The target is an HTH luxR-type domain-containing protein from Bacteroidota.

Target sequence: MPAIKFSDIASTYNEYLDTLYAYALHLGFDDHTAMDAIHDLFYKLCTQHSSLKEIDNLKFYLFRSLRNRLVDLHRTKRECLSLHLMGEHEGVDLPFQLNVTVEDELIDKEEAEKIREKVENVLSRLTPRQREVIYLRYLQGCSYEEISEIMCMSVAGSRNLVSRSIAKLRVASLATFTIFLMVH

Starting minibinder sequence: MSKKDISKSSDEEREKELIKILEKASGDKGSEVVDSFKDFLKDLDDGENLNESFIDRLIDAFKMLKKYKKK

Here is the predicted structure of the unmutated complex.
């Protein structure tokens, strides 16, 4: 069977591993599951393509493939539990968390922690789906079309989810900022 | 109207009210801090060239407010 050159796969792996791993952890998966999914992804890439140039947007393909694998793993677990518990649920709500670190030599640890807590409070006002869509749109630069395929929704749905998420982020940021100003 | 449309409209009205409260609370000395924060909010709308972490920009906004309160 034809396969992509090993050097091209190794280069792609080294380039994207950290980003893919971080995304899997943000989605709430542990180290072993994340790495297994990434290695399965790269095995699949090697066997289904004869060249990386066949792939129009490699970063998007890797993100979509990883998310699909992780959703399948999550869904299989839920389906077993659902049959046992007689539960129902459609749509996959993966727990998505954004990490906040505040480091600045000009401010002390206590001040940095207070700022971190305020930012985390703002982000916590979003749902997991809202945090994920903002991550994909603003931190990874995905288009609405790419988001719709990654998160399994319509393109109109991705536009609406981004719009609602930004509206909530604006209000949460304003509310926190205003309260902090007014306490004095 | 759909639930989505009603919820977004409510957030837009909430935002307008919060901006008015912020401007009143900041007074003359705080207008630069308010303007900087409004710039952050405007950049969220644009979307296309946000390769920078909006989280870092939000952190910077709170750092700037902290400096203002120390004055």
């Amino acid at each position: 069977m034809p396969a992509i050159k090993f050097s091209d796969i190794a280069s792609t792996y080294n380039e994207y591993l950290d980003t893919l791993y971080a995304y899997a952890l943000h989605l709430g998966f542990d180290d072993h599951t994340a790495m297994d999914a990434i290695h399965d992804l790269f095995y699949k890439l090697c066997t289904q393509h004869s060249s990386l140039k066949e792939i129009d947007n490699l970063k998007f393909y890797l993100f979509r493939s990883l998310r699909n694998r992780l959703v399948d793993l999550h869904r299989t677990k839920r389906e077993c539990l659902s049959l046992h518990l007689m539960g129902e649920h459609e749509g996959v709500d993966l727990p998505f968390q954004l990490n906040v670190t505040v480091e600045d030599e000009l401010i002390d640890k206590e001040e940095a922690e207070k700022i971190r807590e305020k930012v985390e409070n703002v982000l916590s006002r979003l749902t997991p789906r809202q945090r994920e869509v903002i991550y994909l749109r603003y931190l990874q630069g995905c288009s609405y079309e790419e988001i719709s395929e990654i998160m399994c929704m319509s393109v109109a749905g991705s536009r609406n989810l981004v719009s609602r998420s930004i509206a909530k982020l604006r209000v949460a940021s304003l509310a926190t900022f205003t309260i902090f100003l007014m306490v004095h | 109207m759909s639930k989505k449309d009603i919820s977004k409209s409510s957030d837009e009205e909430r935002e307008k009210e919060l901006i008015k409260i912020l401007e009143k609370a900041s007074g003359d000395k705080g207008s630069e801090v308010v303007d900087s924060f409004k710039d952050f909010l405007k950049d969220l709308d644009d979307g296309e060239n946000l390769n920078e972490s909006f989280i870092d920009r939000l952190i910077d906004a709170f750092k700037m407010l902290k400096k203002y309160k120390k004055k």

All structures and binding effects described here are computed predictions, and none has been measured.

## Candidate 1

With phenylalanine in place of both Lys3 and Ile19, and serine in place of Ile55, the first candidate comes out far behind the starting design in the prediction. Originally, Ile19 rests on target Leu174 and Ile55 on target Val100, while Lys3 only grazes target Arg164. The mutant cannot be placed reliably, so its contacts are unknown. Crowding at position 19 or lost hydrophobic contact at position 55 could be responsible. The starting design remains the current lead.

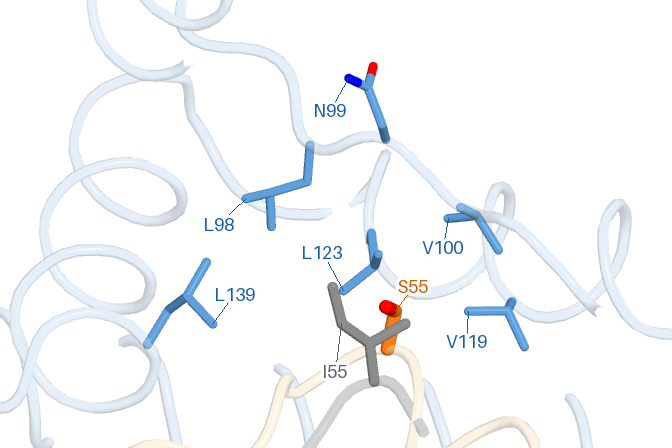
Serine in place of Ile55, with the old side chain gray, the new one orange and target residues, including Val100, blue. Only one of the repeated predictions is pictured each time, with dashes for its possible hydrogen bonds; the description keeps to bonds found in a majority of the models.

## Candidate 2

Valine in place of Ser7 and leucine in place of Phe54 are disfavored by the calculation. Phe54 lies against target Leu123, Ile134, Leu139 and Leu169; the leucine keeps only Leu169 of these and adds Tyr138. Position 7 contributes little contact in either form, and elsewhere binder Val33 loses target Phe177. Leucine may be too small for this hydrophobic patch, though the two mutations are not tested separately.

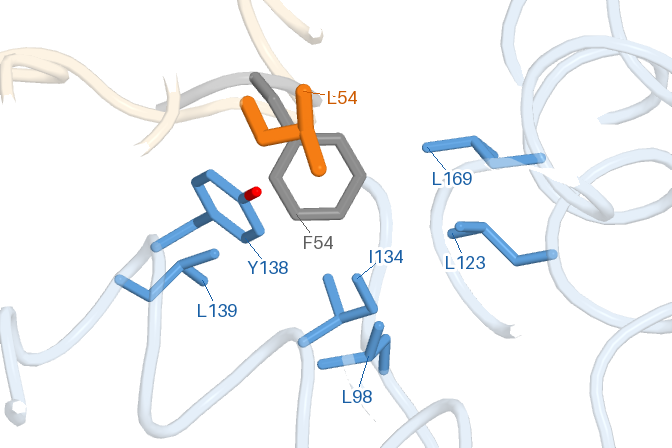
Leucine in place of Phe54, among target Leu123, Ile134, Tyr138, Leu139 and Leu169.

## Candidate 3

The next candidate carries arginine in place of Lys66 and tyrosine in place of Lys69, and it comes out behind in the prediction. Arg66 trades packing on target Glu111 for Lys114 and Ile115, but still holds a positive charge near that lysine. Tyr69 lies against target Phe180, Leu181 and His184 without the hydrogen bond that Lys69 donates to the Phe180 backbone. Binder Tyr68 also loses target Leu181. The new packing may not repay these losses.

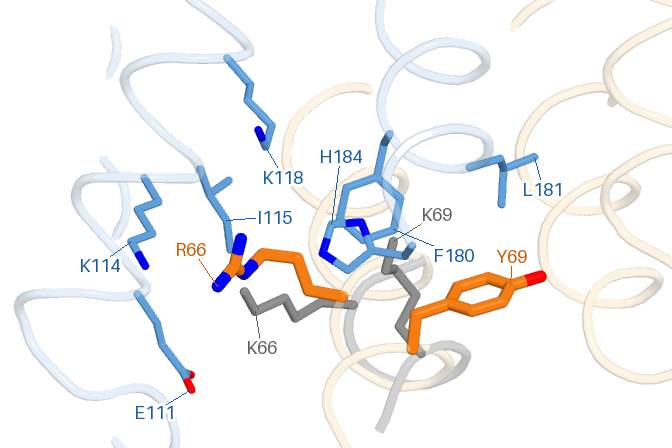
Arginine in place of Lys66 and tyrosine in place of Lys69, with target Glu111, Lys114, Phe180 and His184.

## Candidate 4

Tryptophan in place of Glu15, leucine in place of Glu52 and isoleucine in place of Leu65 are together disfavored by the calculation. Ile65 retains target Phe177, Phe180 and Leu181, and Leu52 settles against target Leu139. Trp15 still touches target Arg170 and Leu174 but cannot form the glutamate's salt bridge, and the backbone of binder Leu41 loses its hydrogen bond to the same arginine. Poorer polar pairing around Arg170 is a plausible cause.

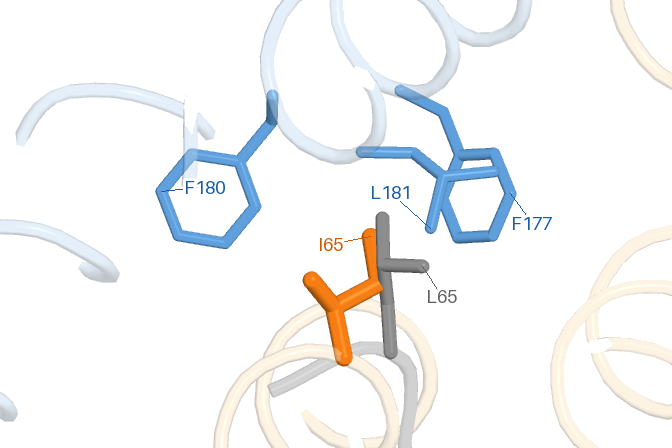
Isoleucine in place of Leu65, beside target Phe177, Phe180 and Leu181.

## Candidate 5

With glutamate in place of Asp5 and leucine in place of Ile19, the design comes out ahead in the prediction and becomes the current lead. Loop position 5 has no lasting contact before or after, and both residues at position 19 rest on target Leu174, so the contacts do not explain the gain. Leucine generally suits a helix better than the β-branched isoleucine, which may help the binder's first helix.

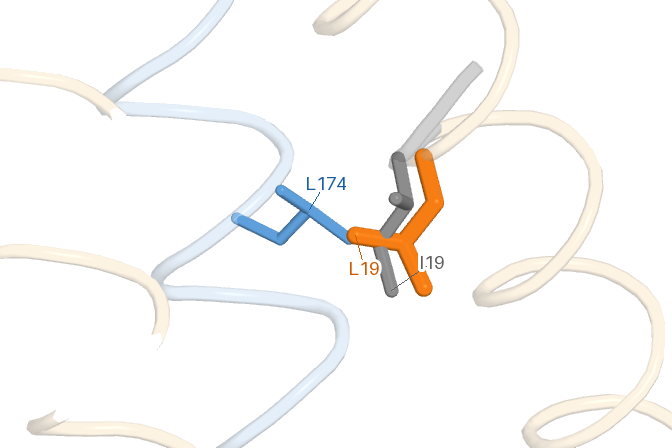
Leucine in place of Ile19, next to target Leu174.

## Candidate 6

Tyrosine in place of Leu22, paired with methionine in place of Leu65, is strongly disfavored by the calculation. In the current lead these leucines meet target Phe177 from the binder's first and third helices. Leu22 also reaches target Leu174 and Thr178, and Leu65 reaches target Phe180 and Leu181. No dependable arrangement emerges for the mutant. A bulky phenol and a more flexible chain may fit this shared hydrophobic surface poorly.

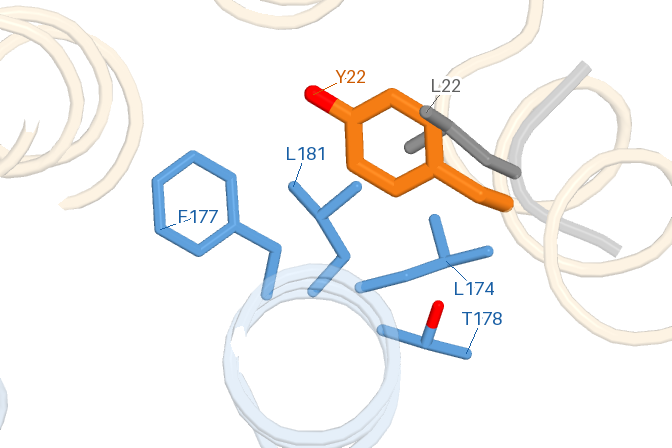
Tyrosine in place of Leu22, with target Leu174, Phe177, Thr178 and Leu181.

## Candidate 7

Here phenylalanine stands in place of Leu58 and methionine in place of Lys69, and the candidate comes out far behind in the prediction. Leu58 normally sits against target Val119 and Val122, while Lys69 hydrogen-bonds to the target backbone at Phe180 and Val183. The new complex is too uncertain to interpret. An aromatic ring might crowd the valines, and methionine lacks the amino group those hydrogen bonds require.

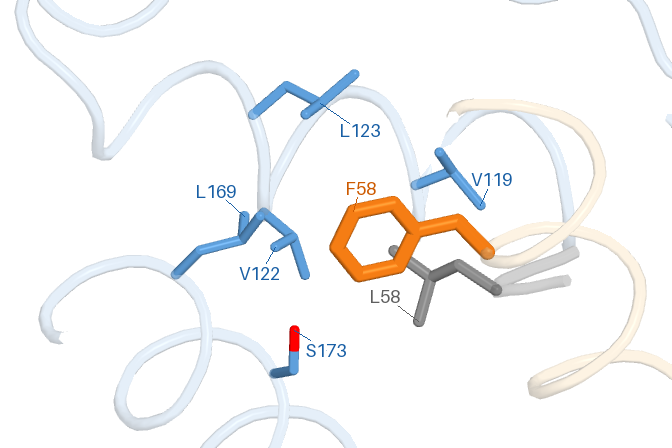
Phenylalanine in place of Leu58, near target Val119, Val122 and Ser173.

## Candidate 8

The combination of glutamine in place of Lys8, methionine in place of Leu18 and leucine in place of Lys69 is disfavored by the calculation. Met18 preserves the contacts with target Leu174 and Ala175, whereas Gln8 gives up a hydrogen bond to target Ser163. Leu69 stays against target Phe180 and His184 but cannot bond to the backbone there. The lost hydrogen bonds may matter, although a cost from the more flexible methionine cannot be excluded.

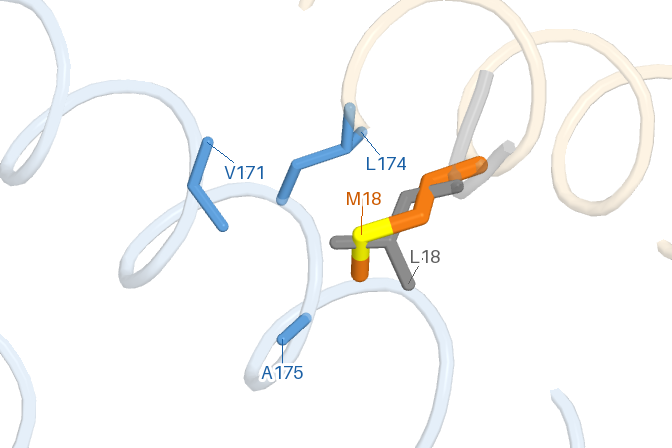
Methionine in place of Leu18, beside target Val171, Leu174 and Ala175.

## Candidate 9

Alanine in place of Lys8, tyrosine in place of Phe40 and valine in place of Asp43 are favored by the calculation, and all three pass into the current lead. Where Phe40 only brushes target Ser173, Tyr40 packs against it and forms a hydrogen bond. Binder Leu58 also gains Ser173, and binder Ala61 gains target Phe177. Val43 merely skims target Tyr138, and Ala8 drops the bond to target Ser163, which therefore seems dispensable. The new hydroxyl is a likely contributor, but its effect is not isolated.

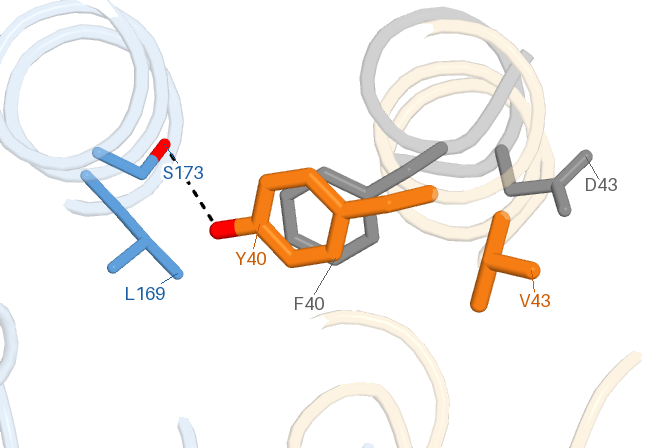
Tyrosine in place of Phe40 and valine in place of Asp43, with target Leu169 and Ser173.

## Candidate 10

With alanine in place of both Glu15 and Val33, the design comes out far behind in the prediction. In the current lead, Glu15 lies along target Arg170 and forms a salt bridge with it, while Val33 touches target Phe177. The mutant has no well-defined position on the target. Removing a charge pair and trimming a hydrophobic contact at once may leave the binder's first two helices poorly anchored.

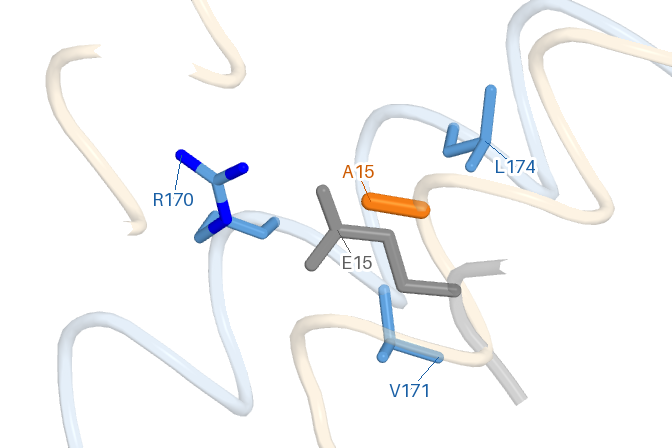
Alanine in place of Glu15, overlaid on the earlier design's pose, with target Arg170, Val171 and Leu174.

## Candidate 11

Serine in place of Asp45 and methionine in place of Ile59 are heavily disfavored by the calculation. Asp45 provides another salt bridge to target Arg170, this time from the second helix, and Ile59 rests on Val100 and Val102 in a target loop. The modelled mutant is too unreliable to show new contacts. Serine cannot replace the negative charge, and methionine may match the valines less well; either could underlie the result.

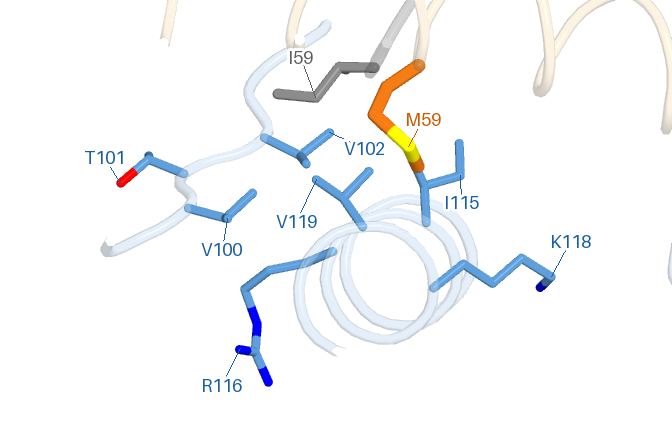
Methionine in place of Ile59, overlaid on the earlier design's pose, near target Val100 and Val102.

## Candidate 12

This candidate has valine in place of Glu15, alanine in place of Leu18 and lysine in place of Ile21, and comes out behind in the prediction. Val15 touches target Arg170, Val171 and Leu174 but forms no salt bridge. Ala18 no longer reaches target Ala175, and Lys21 abandons the isoleucine's contact with target Thr178. Binder Leu19 and Leu22 also lose target Leu174, suggesting that the first helix sits less snugly overall.

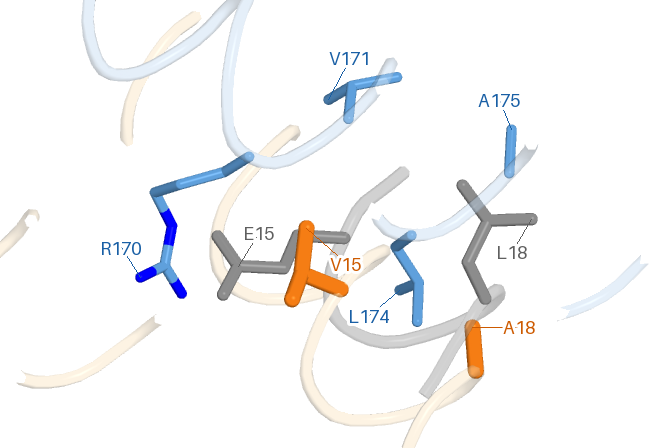
Valine in place of Glu15 and alanine in place of Leu18, with target Arg170, Val171, Leu174 and Ala175.

## Candidate 13

Aspartate in place of Leu58, together with arginine in place of Phe62, is strongly disfavored by the calculation. Leu58 contacts target Val119, Val122 and Ser173, and Phe62 nestles among target Ile115, Lys118, Val119, Thr176 and Phe177. No trustworthy complex is obtained after the change. Both mutations bring charge into the largely nonpolar center of the interface, where stripping away their water would probably be costly.

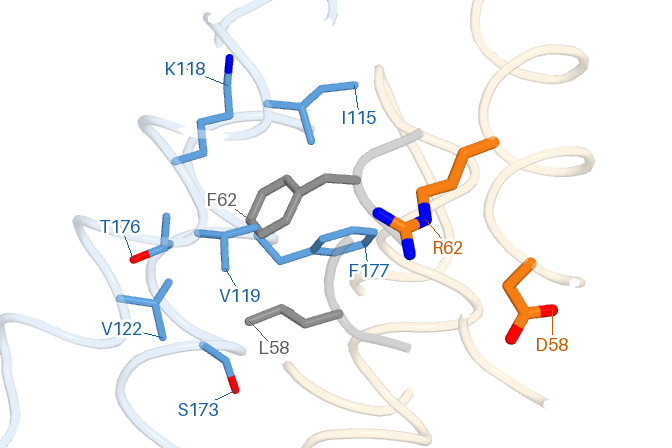
Aspartate in place of Leu58 and arginine in place of Phe62, overlaid on the earlier design's pose, among target Ile115, Val119, Val122 and Phe177.

## Candidate 14

Carrying proline in place of Gly47 and leucine in place of Lys66, this candidate comes out ahead in the prediction and takes over as the current lead. Gly47 hardly reaches target Tyr138, whereas Pro47 rests on both it and Arg137. Leu66 keeps target Glu111, adds Ile115 and removes the positive charge near target Lys114. Elsewhere, binder Leu50 gains target Gly141 and binder Ile55 loses target Val100. A stiffer, better-packed loop and reduced repulsion may both contribute.

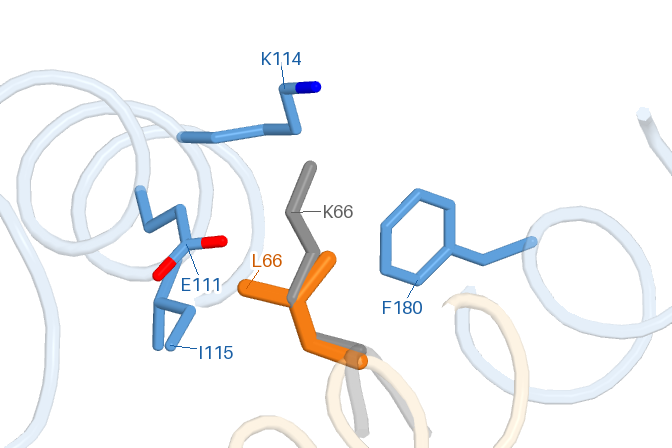
Leucine in place of Lys66, with target Glu111, Lys114, Ile115 and Phe180.

## Candidate 15

Asparagine in place of Glu12, isoleucine in place of Leu22 and leucine in place of Lys69 are disfavored by the calculation. Position 12 makes no stable contact either way. Ile22 keeps target Phe177 and Thr178 but exchanges Leu174 for Leu181. Leu69 touches target His184 while forfeiting the backbone hydrogen bonds to Phe180 and Val183. That loss recurs from candidate 8, which hints that the bonds are useful without proving it.

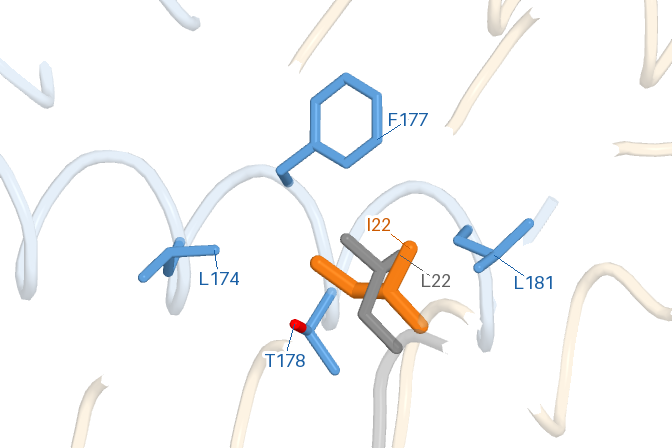
Isoleucine in place of Leu22, beside target Leu174, Phe177, Thr178 and Leu181.

## Candidate 16

With valine in place of Asp11, asparagine in place of Glu12 and proline in place of Phe54, the design comes out behind in the prediction. Val11 touches target Val171 but lacks the aspartate's salt bridge to target Arg164, and position 12 remains uninvolved. Pro54 retains target Tyr138 while losing Ile134, Leu139 and Leu169. As with leucine earlier, a smaller residue probably leaves this patch underfilled, and proline may also disturb the third helix.

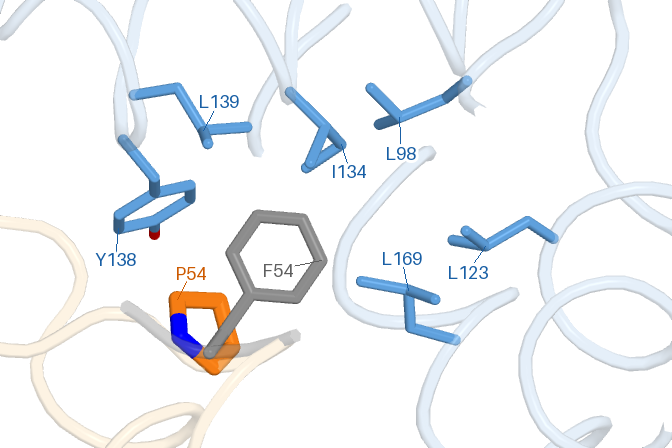
Proline in place of Phe54, among target Ile134, Tyr138, Leu139 and Leu169.

## Candidate 17

A candidate with alanine in place of both Lys4 and Leu18, and valine in place of Asp11, is disfavored by the calculation. Neither residue at position 4 holds a contact. Val11 gives up the salt bridge to target Arg164 and the packing on Ala167, while Ala18 keeps target Leu174 but loses Ala175. Binder Arg14 and Glu15 also lose their packing on target Val171 and Arg170, respectively, again suggesting a loosened first helix.

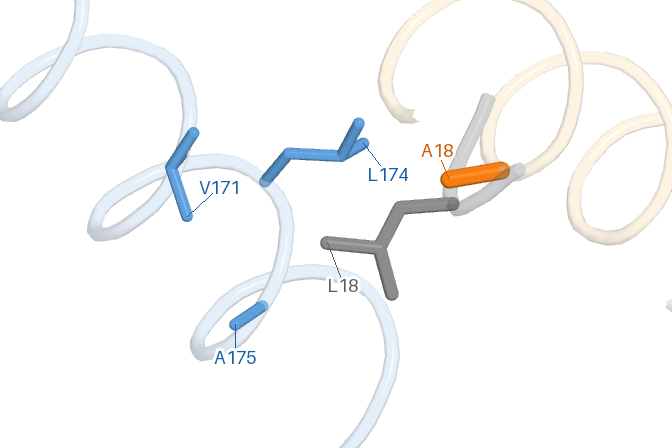
Alanine in place of Leu18, near target Val171, Leu174 and Ala175.

## Candidate 18

Lysine in place of Glu15, tryptophan in place of Phe37 and isoleucine in place of Lys63 come out far behind in the prediction. In the current lead, Glu15 pairs with target Arg170, Lys63 pairs with target Asp104, and Phe37 covers target Ser173, Leu174 and Phe177. The mutant's placement is unresolved. Charge reversal beside the arginine, loss of the aspartate's partner and an oversized ring could each contribute.

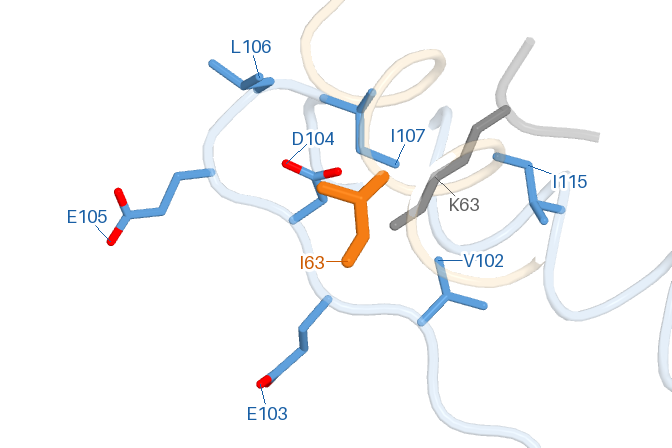
Isoleucine in place of Lys63, overlaid on the earlier design's pose, with target Asp104, Ile107 and Ile115.

## What the predictions favor

Candidate 14 is the best design overall and comes out far ahead of the start in the prediction. It carries Glu5 and Leu19 from candidate 5, Ala8, Tyr40 and Val43 from candidate 9, and its own Pro47 and Leu66. Its interface is modelled with confidence.

Final sequence: MSKKEISASSDEEREKELLKILEKASGDKGSEVVDSFKDYLKVLDDPENLNESFIDRLIDAFKMLLKYKKK

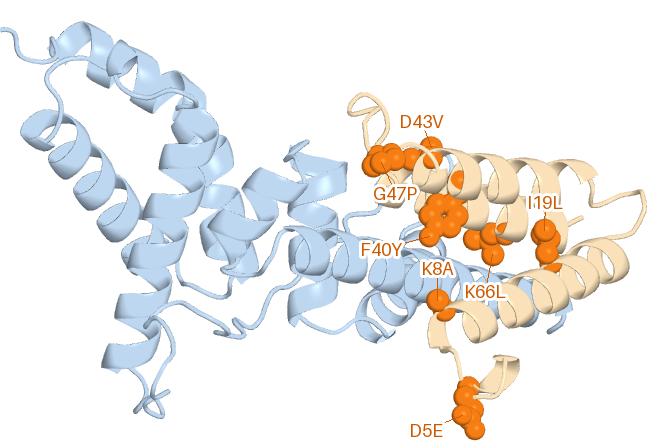
The final complex, with the target pale blue, the binder pale orange and side chains that differ from the start as orange spheres.

Because every candidate combines mutations, preferences at single positions remain inferences. The predictions favor a closely fitted hydrophobic center. Binder Leu18, Leu19, Leu22, Val33, Phe37 and Leu65 cover the target helix bearing Leu174, Phe177 and Leu181. Binder Leu58 and Phe62 meet the surface around target Val119, Ile59 rests on the target's loop valines, and the aromatic Phe54 fills the patch by target Ile134 and Leu169.

Around this center, the calculation favors complementary polar groups: acidic binder residues at 15 and 45 for target Arg170 and at 11 for target Arg164, lysine at 63 for target Asp104, and lysine at 69 for the backbone near the target's C terminus. The gains accompany a hydrogen-bonding tyrosine at binder position 40, proline at 47 and an uncharged leucine at 66, near target Lys114. The predictions argue against shrinking, enlarging or charging the central hydrophobic residues, and against trading the salt bridges or the hydrogen bonds of binder Lys69 for nonpolar contact.